Mutating a nanobody against an archaeal DUF371 protein

The target is a DUF371 domain-containing protein from Archaea.

Target sequence: MEFVIHAKGHENVRALHKTTLEITKETYLTPRGDCIIGVSADKSMQDFPEEFKEKIRKSKRIIVEIEVEGIKDVVIGRGDERLILSHPTDIVIRKSDFICPRTLMIKANKGAKDINREIVEKLKNGANLTFRIIVE

Starting nanobody, numbered sequentially rather than by an antibody scheme: QVQLQESGGGLVQPGGSLRLSCAASGSTFGLRSMGWYRQVPGKERELVATITFRGKTYFADSARGRFTISRGNAKNTVYLQMNNLKPEDTAVYYCWSSLWGRSNDDTWGQGTQVTVSS

Here is the predicted structure of the unmutated complex.
Amino acid sequence: MEFVIHAKGHENVRALHKTTLEITKETYLTPRGDCIIGVSADKSMQDFPEEFKEKIRKSKRIIVEIEVEGIKDVVIGRGDERLILSHPTDIVIRKSDFICPRTLMIKANKGAKDINREIVEKLKNGANLTFRIIVE
Amino acid sequence: QVQLQESGGGLVQPGGSLRLSCAASGSTFGLRSMGWYRQVPGKERELVATITFRGKTYFADSARGRFTISRGNAKNTVYLQMNNLKPEDTAVYYCWSSLWGRSNDDTWGQGTQVTVSS
Repeated sequence: MEFVIHAKGHENVRALHKTTLEITKETYLTPRGDCIIGVSADKSMQDFPEEFKEKIRKSKRIIVEIEVEGIKDVVIGRGDERLILSHPTDIVIRKSDFICPRTLMIKANKGAKDINREIVEKLKNGANLTFRIIVE
Repeated sequence: QVQLQESGGGLVQPGGSLRLSCAASGSTFGLRSMGWYRQVPGKERELVATITFRGKTYFADSARGRFTISRGNAKNTVYLQMNNLKPEDTAVYYCWSSLWGRSNDDTWGQGTQVTVSS
């Protein structure tokens, strides 16, 4: 089962946060937002079908594919029964086990600083981003 | 870390109204997005409404048209006005806050009980 979100880069994407990675429906970004790799997302977790939310909560392996202009990067993490999965704008991947309304998945193998720098450079130039969530 | 204090919960008859308040401590309120989530025992917390630091609002489908959310910047407080309350609105209501641009500053309040019953 998968869910696809389309977002955009922004001139202020830095992708330097060590332990989290974020996309958002908001259009606003300054260099302060160093976990954010995509803005103007077309969907949020509020848009997840209930079946998809249940699969995420029960999954020990969630795959996020990040694709920009044909270059892919992959982040792998897990779900948790306590995930809320309904935040209206923000989606946060966490290397930790911290759960809040913005959390998509925990124990991820990558934060924003771990994303391929070639992707990050394209995002700084405003390139389109595909954020694909795959739950086995 | 910000401290969040909810108030305004209580018992109300169906069709009634309540106004919840969430006061935030400190000097960062102007950069905070705030929201209300609710929880019925045995279920996950669910979105009710959010308001961004720029004033944009978002609602769950169950709240749209009946609830409004606003900011009182002079008092560092976010308000949830709940009208035409139904038994299904019975839950603990939690204030939640995030600091814009930070992923590790999310904070929950302690919750306030709303009970809609005859």

Every structure and outcome here is a computed prediction, not a lab measurement.

The first variant puts valine in place of Ser98 and proline in place of Leu99, both in the binder's CDR3 loop. Ser98 only grazes target Arg102, and Leu99 has no steady partner. Predicted affinity falls relative to the parent, the best design so far, so both mutations are dropped. Val98 rests against target Arg102, but binder Arg45 loses target Ile84. Either new residue could be restricting the loop's shape.

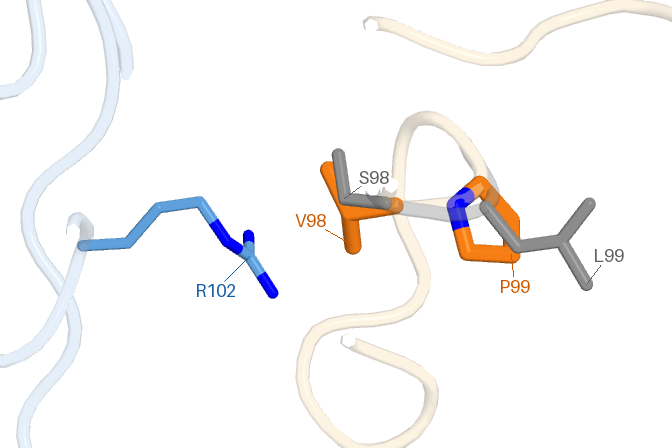
Valine and proline at binder positions 98 and 99 near target Arg102, with old side chains gray, new ones orange and target residues blue. The close-ups each come from a single predicted structure, whose polar contacts are dashed; some don't hold up in repeat predictions, and the text doesn't count them.

Next comes isoleucine in place of Leu31, a CDR1 residue that brushes target Arg32. According to the prediction, the binder holds the target no better or worse, and the parent stays. Isoleucine makes the same glancing contact, as suits a similar side chain at the interface's edge.

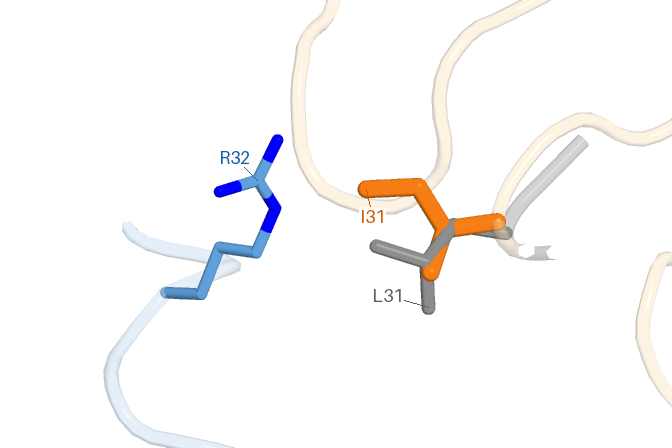
Isoleucine in place of Leu31, with target Arg32.

Valine in place of Leu31 is then paired with isoleucine in place of Tyr58. This CDR2 tyrosine hydrogen-bonds to target Glu26 and lies against target Pro88 and Thr89. The computed call is unfavorable, and neither is kept. Ile58 retains only Pro88, and Val31 has no steady contact. Losing the broad ring is a plausible cause, though the mutations are not separated.

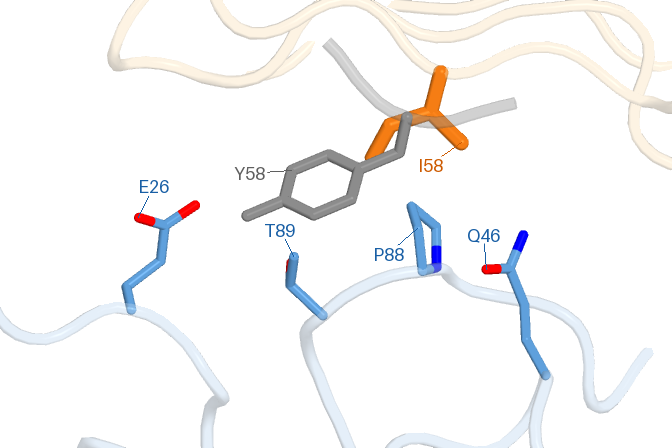
Isoleucine in place of Tyr58, with target Glu26, Gln46, Pro88 and Thr89.

Three CDR2 mutations follow: lysine in place of Arg54, proline in place of Tyr58 and isoleucine in place of Phe59. Arg54 leans on target Tyr28, Tyr58 covers target Pro88, and Phe59 makes a backbone hydrogen bond to target Gln46. Together they sharply decrease predicted affinity and are discarded. The binder cannot be placed reliably, so contacts offer no explanation, though proline both removes the ring and constrains the backbone.

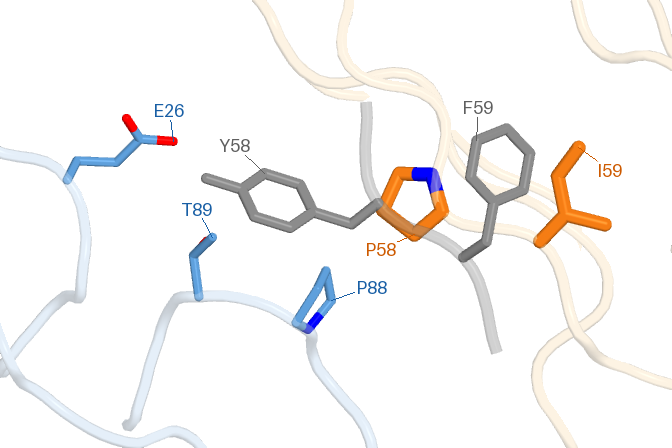
Proline and isoleucine at binder positions 58 and 59, with target Glu26, Pro88 and Thr89.

Back in CDR3, histidine goes in place of Trp100 and arginine in place of Gly101. Trp100 spreads over target Tyr28, Leu29, Thr30 and Arg32, while Gly101 skims target Arg32, Gly33 and Asp34. The pair loosens modelled binding and is dropped. The smaller His100 keeps only Tyr28, and Arg101 brings a positive charge close to Arg32. Lost packing and repulsion may both contribute.

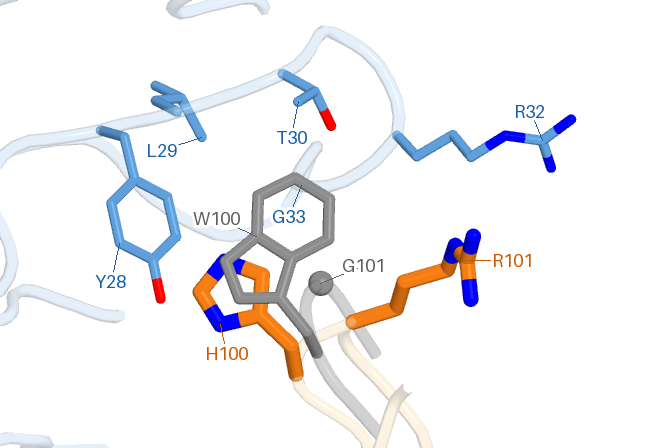
Histidine and arginine at binder positions 100 and 101, with target Tyr28, Leu29, Thr30 and Arg32.

Another variant has only arginine in place of Tyr58, the ring beside target Glu26, Pro88 and Thr89. Predicted affinity drops far below the parent's, and tyrosine stays. Arginine might in principle pair with Glu26, but no dependable binding arrangement emerges. A flexible, charged chain is probably a poor substitute for a flat ring against proline.

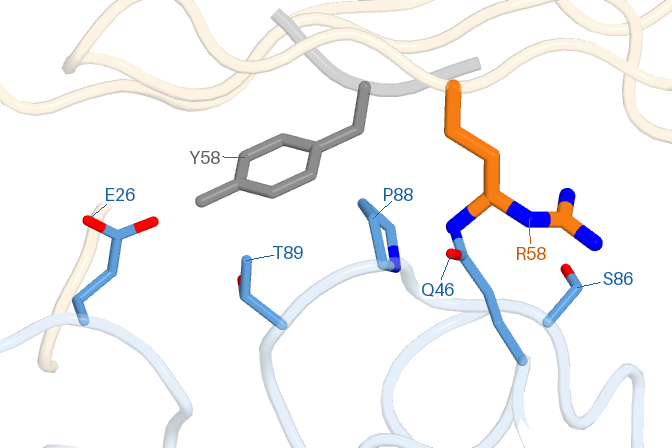
Arginine in place of Tyr58, with target Glu26, Pro88 and Thr89.

Asparagine in place of Tyr58 presents a small, neutral side chain to the same patch. The prediction makes this binder much worse at holding the target, and it is set aside. Its placement is again uncertain. Since asparagine can also form hydrogen bonds, the likelier missing ingredient is tyrosine's reach and aromatic surface.

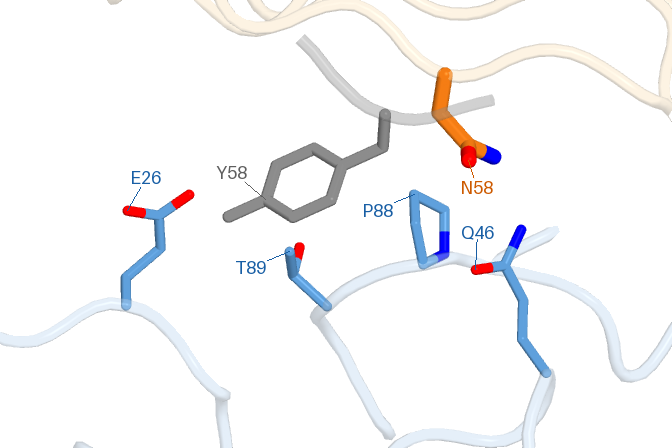
Asparagine in place of Tyr58, with target Glu26, Pro88 and Thr89.

The next variant combines isoleucine in place of Thr50, proline in place of Gly101 and asparagine in place of Asp106. Thr50 in CDR2 touches target Pro88, and Gly101 lies near target Arg32. Asp106 in CDR3 forms salt bridges with target Arg94 and Arg102 and contacts target Phe98 and Cys100. The predicted effect is unfavorable, so the parent stands. The binder docks differently, with Ile50 on target Pro101 and Asn106 keeping only Phe98. Losing the negative charge may matter, but it is not tested alone.

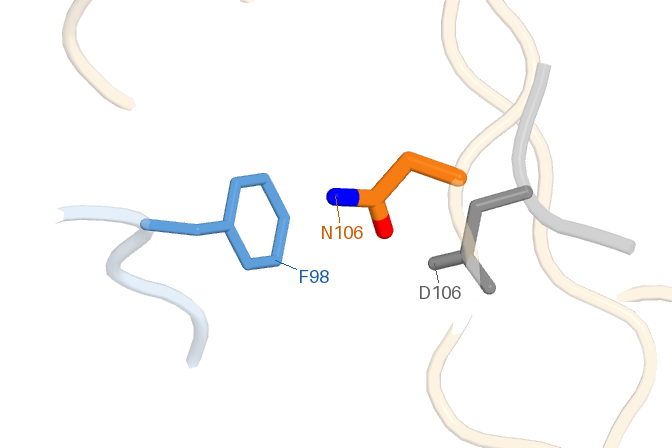
Asparagine in place of Asp106 near target Phe98, with the old binder laid onto the new pose.

Valine in place of the binder's Arg102 changes a CDR3 residue that hydrogen-bonds to the backbone of target Arg32, sits near that residue's positive charge, and makes a backbone bond to the target's own Arg102. Predicted affinity is essentially unaltered, and arginine remains. Valine only brushes the two target arginines, so relief from repulsion may offset the lost bonds.

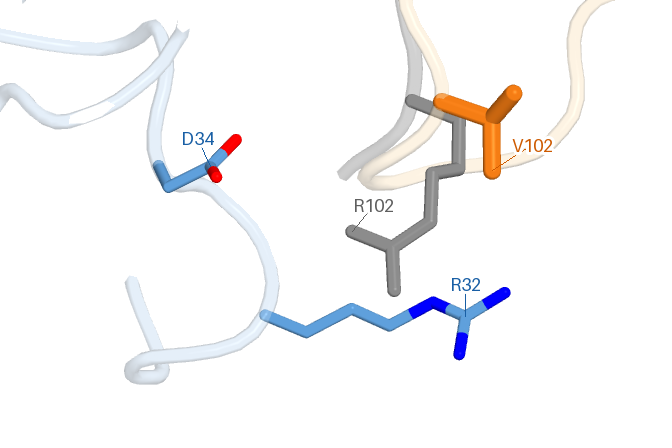
Valine in place of binder Arg102, with target Arg32 and Asp34.

Next door, alanine goes in place of Ser103, which hydrogen-bonds to target Thr20 and, through the backbone, to target Arg94. The mutation preserves modelled binding without improving it and is not adopted. Ala103 still touches Thr20 and has backbone bonds to target Arg94 and Arg102, suggesting that the serine hydroxyl is dispensable.

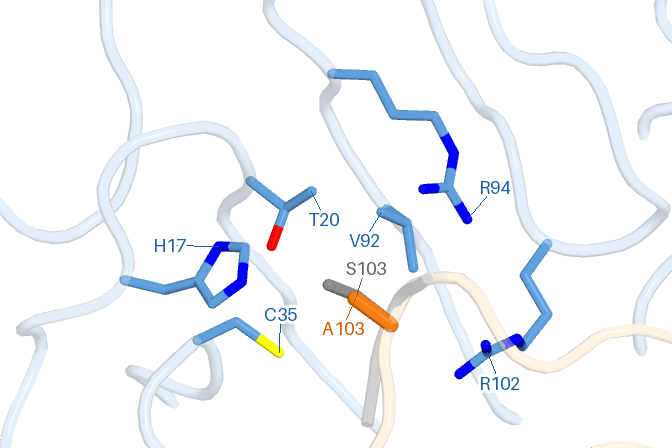
Alanine in place of Ser103, with target Thr20, Arg94 and Arg102.

Glutamine in place of Gly101 adds a side chain where the binder hardly reaches target Arg32, Gly33 and Asp34. Predicted affinity rises, and this variant becomes the parent. Gln101 hydrogen-bonds to target Thr30 and to the backbone of target Tyr28 and Thr30, and nestles against target Leu29, Arg32 and Ile36. A long, neutral amide seems to fill this space without arginine's repulsion. Binder Tyr58 loses its bond to target Glu26, another hint that its packing matters more.

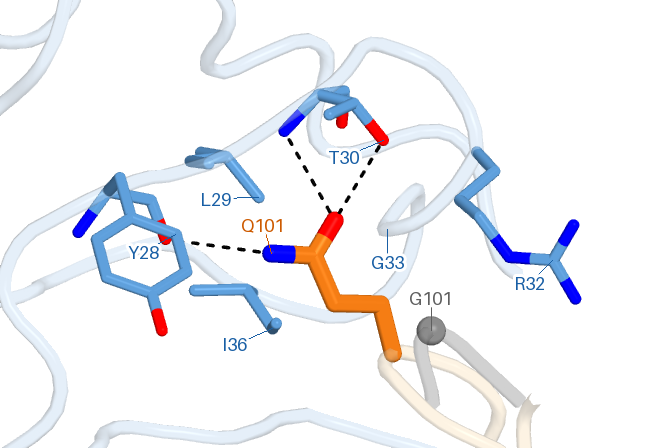
Glutamine in place of Gly101, with target Tyr28, Leu29, Thr30, Arg32 and Ile36.

On this parent, proline goes in place of Ser103, which now touches target Cys35 as well as Thr20 and Arg94. The binder is predicted to hold the target better, and proline is carried forward. Pro103 sits against target His17, Thr20 and Cys35, with backbone bonds to target Arg94 and Arg102, while binder Asn104 gains a bond to Arg94. The ring probably adds packing and rigidity that alanine cannot supply.

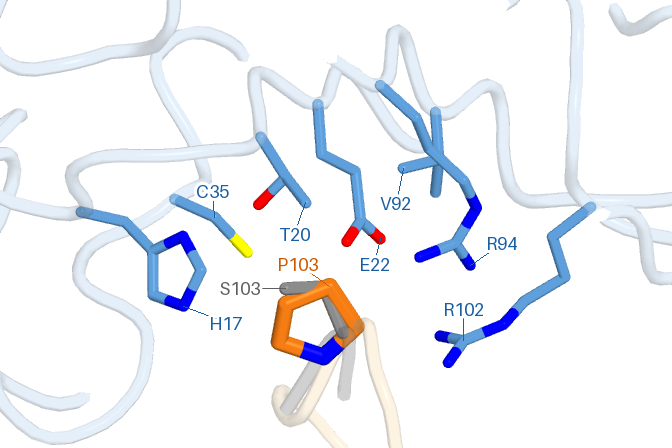
Proline in place of Ser103, with target His17, Thr20, Cys35 and Arg94.

Then come methionine in place of Trp96, asparagine in place of Gln101 and glutamate in place of Asp105, all in CDR3. Trp96 lies against target His87, Pro101 and Arg102, Gln101 bonds to target Thr30, and Asp105 grazes target Arg102. The computed verdict is strongly unfavorable, and none is kept. Met96 retains only Pro101, Asn101 merely brushes target Arg32, and Glu105 has no steady partner. Both the lost ring and the shortened amide are plausible causes.

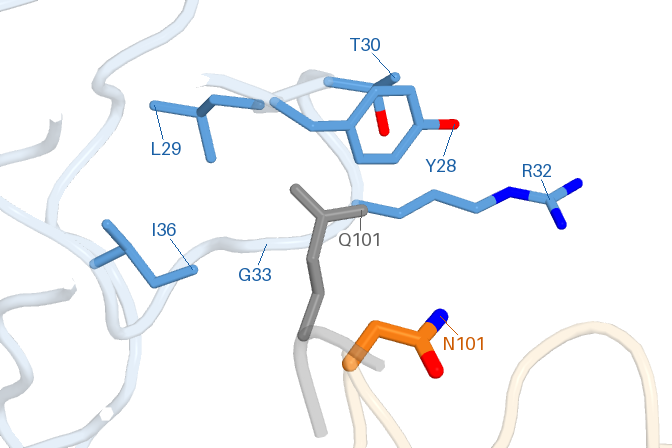
Asparagine in place of Gln101, with target Leu29, Thr30, Arg32 and Ile36.

Another variant has asparagine in place of Thr52 in CDR2, histidine in place of Ser98 and serine in place of Leu99. Thr52 scarcely meets target Glu26, Ser98 rests on target Arg102, and Leu99 skims target Arg32 and Arg102. The combination increases predicted affinity and becomes the parent. Each new residue makes a hydrogen bond: Asn52 to target Glu26, His98 to target Arg102 and Ser99 to target Arg32. Polar groups seem to suit these charged neighbors, though no single mutation can take the credit.

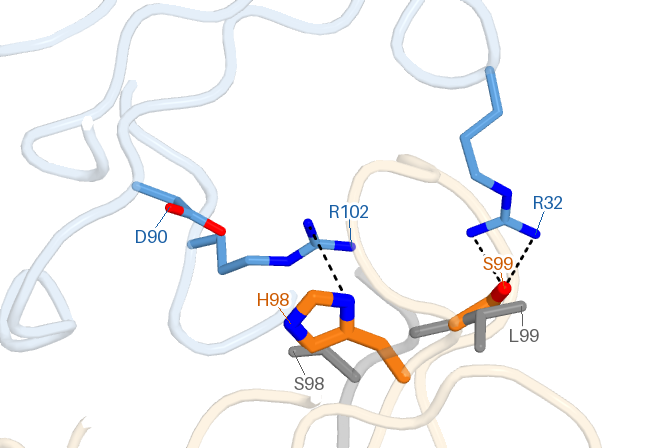
Histidine and serine at binder positions 98 and 99, with target Arg32, Asp90 and Arg102.

Alanine in place of His98 is next paired with tyrosine in place of Trp100. His98 bonds to target Arg102, while Trp100 bonds to target Glu26 and Arg32 and covers target Tyr28 and Thr30. The pair tightens modelled binding, and both are kept. Ala98 hardly touches target Arg102, but Tyr100 fits against target Thr24, Glu26, Tyr28 and Ile36 and hydrogen-bonds to the Tyr28 backbone. That fit may outweigh the lost bonds, or the small alanine may let the loop settle.

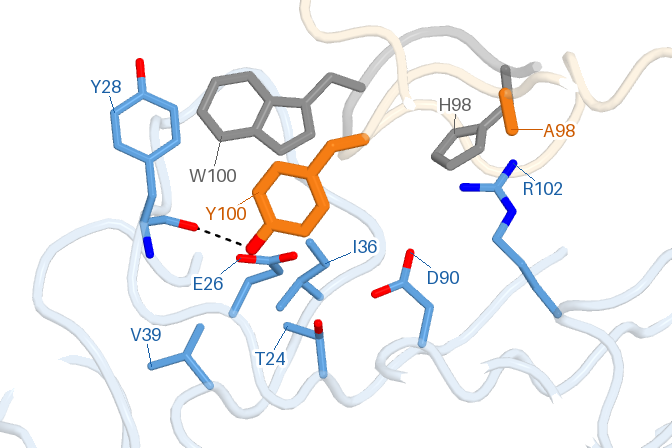
Alanine and tyrosine at binder positions 98 and 100, with target Thr24, Glu26, Tyr28, Ile36 and Arg102.

Asparagine in place of Tyr58 returns alongside leucine in place of Phe59 and glycine in place of Asp105. In the parent, Tyr58 covers target Pro88 and Thr89, Phe59 has its backbone bond to target Gln46, and Asp105 now forms a salt bridge with target Arg102. Predicted affinity falls steeply, and the parent stays. Asn58 keeps only Pro88, while Leu59 and Gly105 make no steady contact. This agrees with the earlier asparagine result, though all three mutations may contribute.

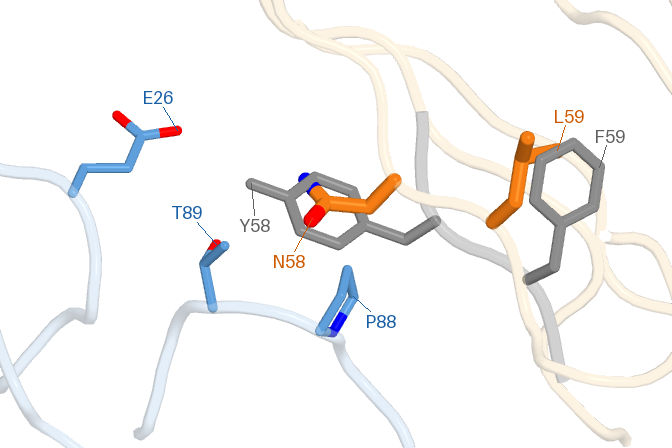
Asparagine and leucine at binder positions 58 and 59, with target Glu26, Pro88 and Thr89.

The best design overall carries Asn52, Ala98, Ser99, Tyr100, Gln101 and Pro103. It is predicted to bind far better than the starting nanobody, with a confidently modelled interface.

Final sequence: QVQLQESGGGLVQPGGSLRLSCAASGSTFGLRSMGWYRQVPGKERELVATINFRGKTYFADSARGRFTISRGNAKNTVYLQMNNLKPEDTAVYYCWSASYQRPNDDTWGQGTQVTVSS

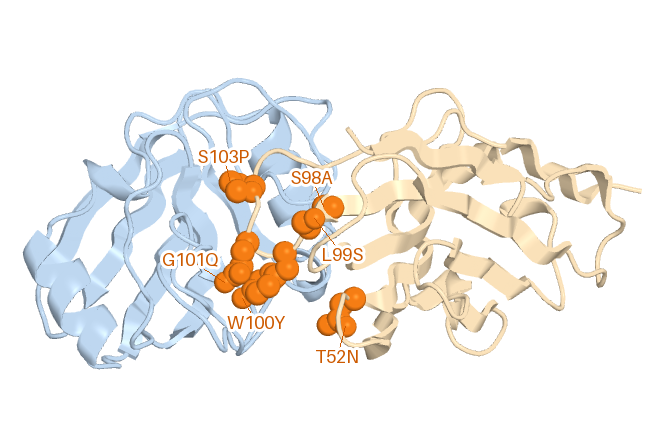
The final complex, with the target pale blue, the binder pale orange and the mutated side chains as orange spheres.

Against this target, the predictions favor a CDR3 with a long, neutral amide at binder position 101 to bond with target Thr30, and proline at 103 against target His17, Thr20 and Cys35. Each of these helps as a single mutation. Tyrosine at 100 beside target Tyr28, alanine at 98, serine at 99 and asparagine at 52 facing target Glu26 are favored only as parts of combinations.

The predictions also favor keeping the binder's Tyr58 over target Pro88 and Thr89. Less direct evidence supports binder Trp96 against target His87 and Pro101, and acidic residues at binder positions 105 and 106 near target Arg102. The binder's framework residues Tyr37 and Trp108 cover target Ile84 and Pro101, but are never varied. The clearest thing to avoid is losing the ring at binder position 58. Combinations that shrink Trp96, neutralize Asp106, shorten Gln101 or put a positive charge at binder position 101 are also predicted to weaken binding.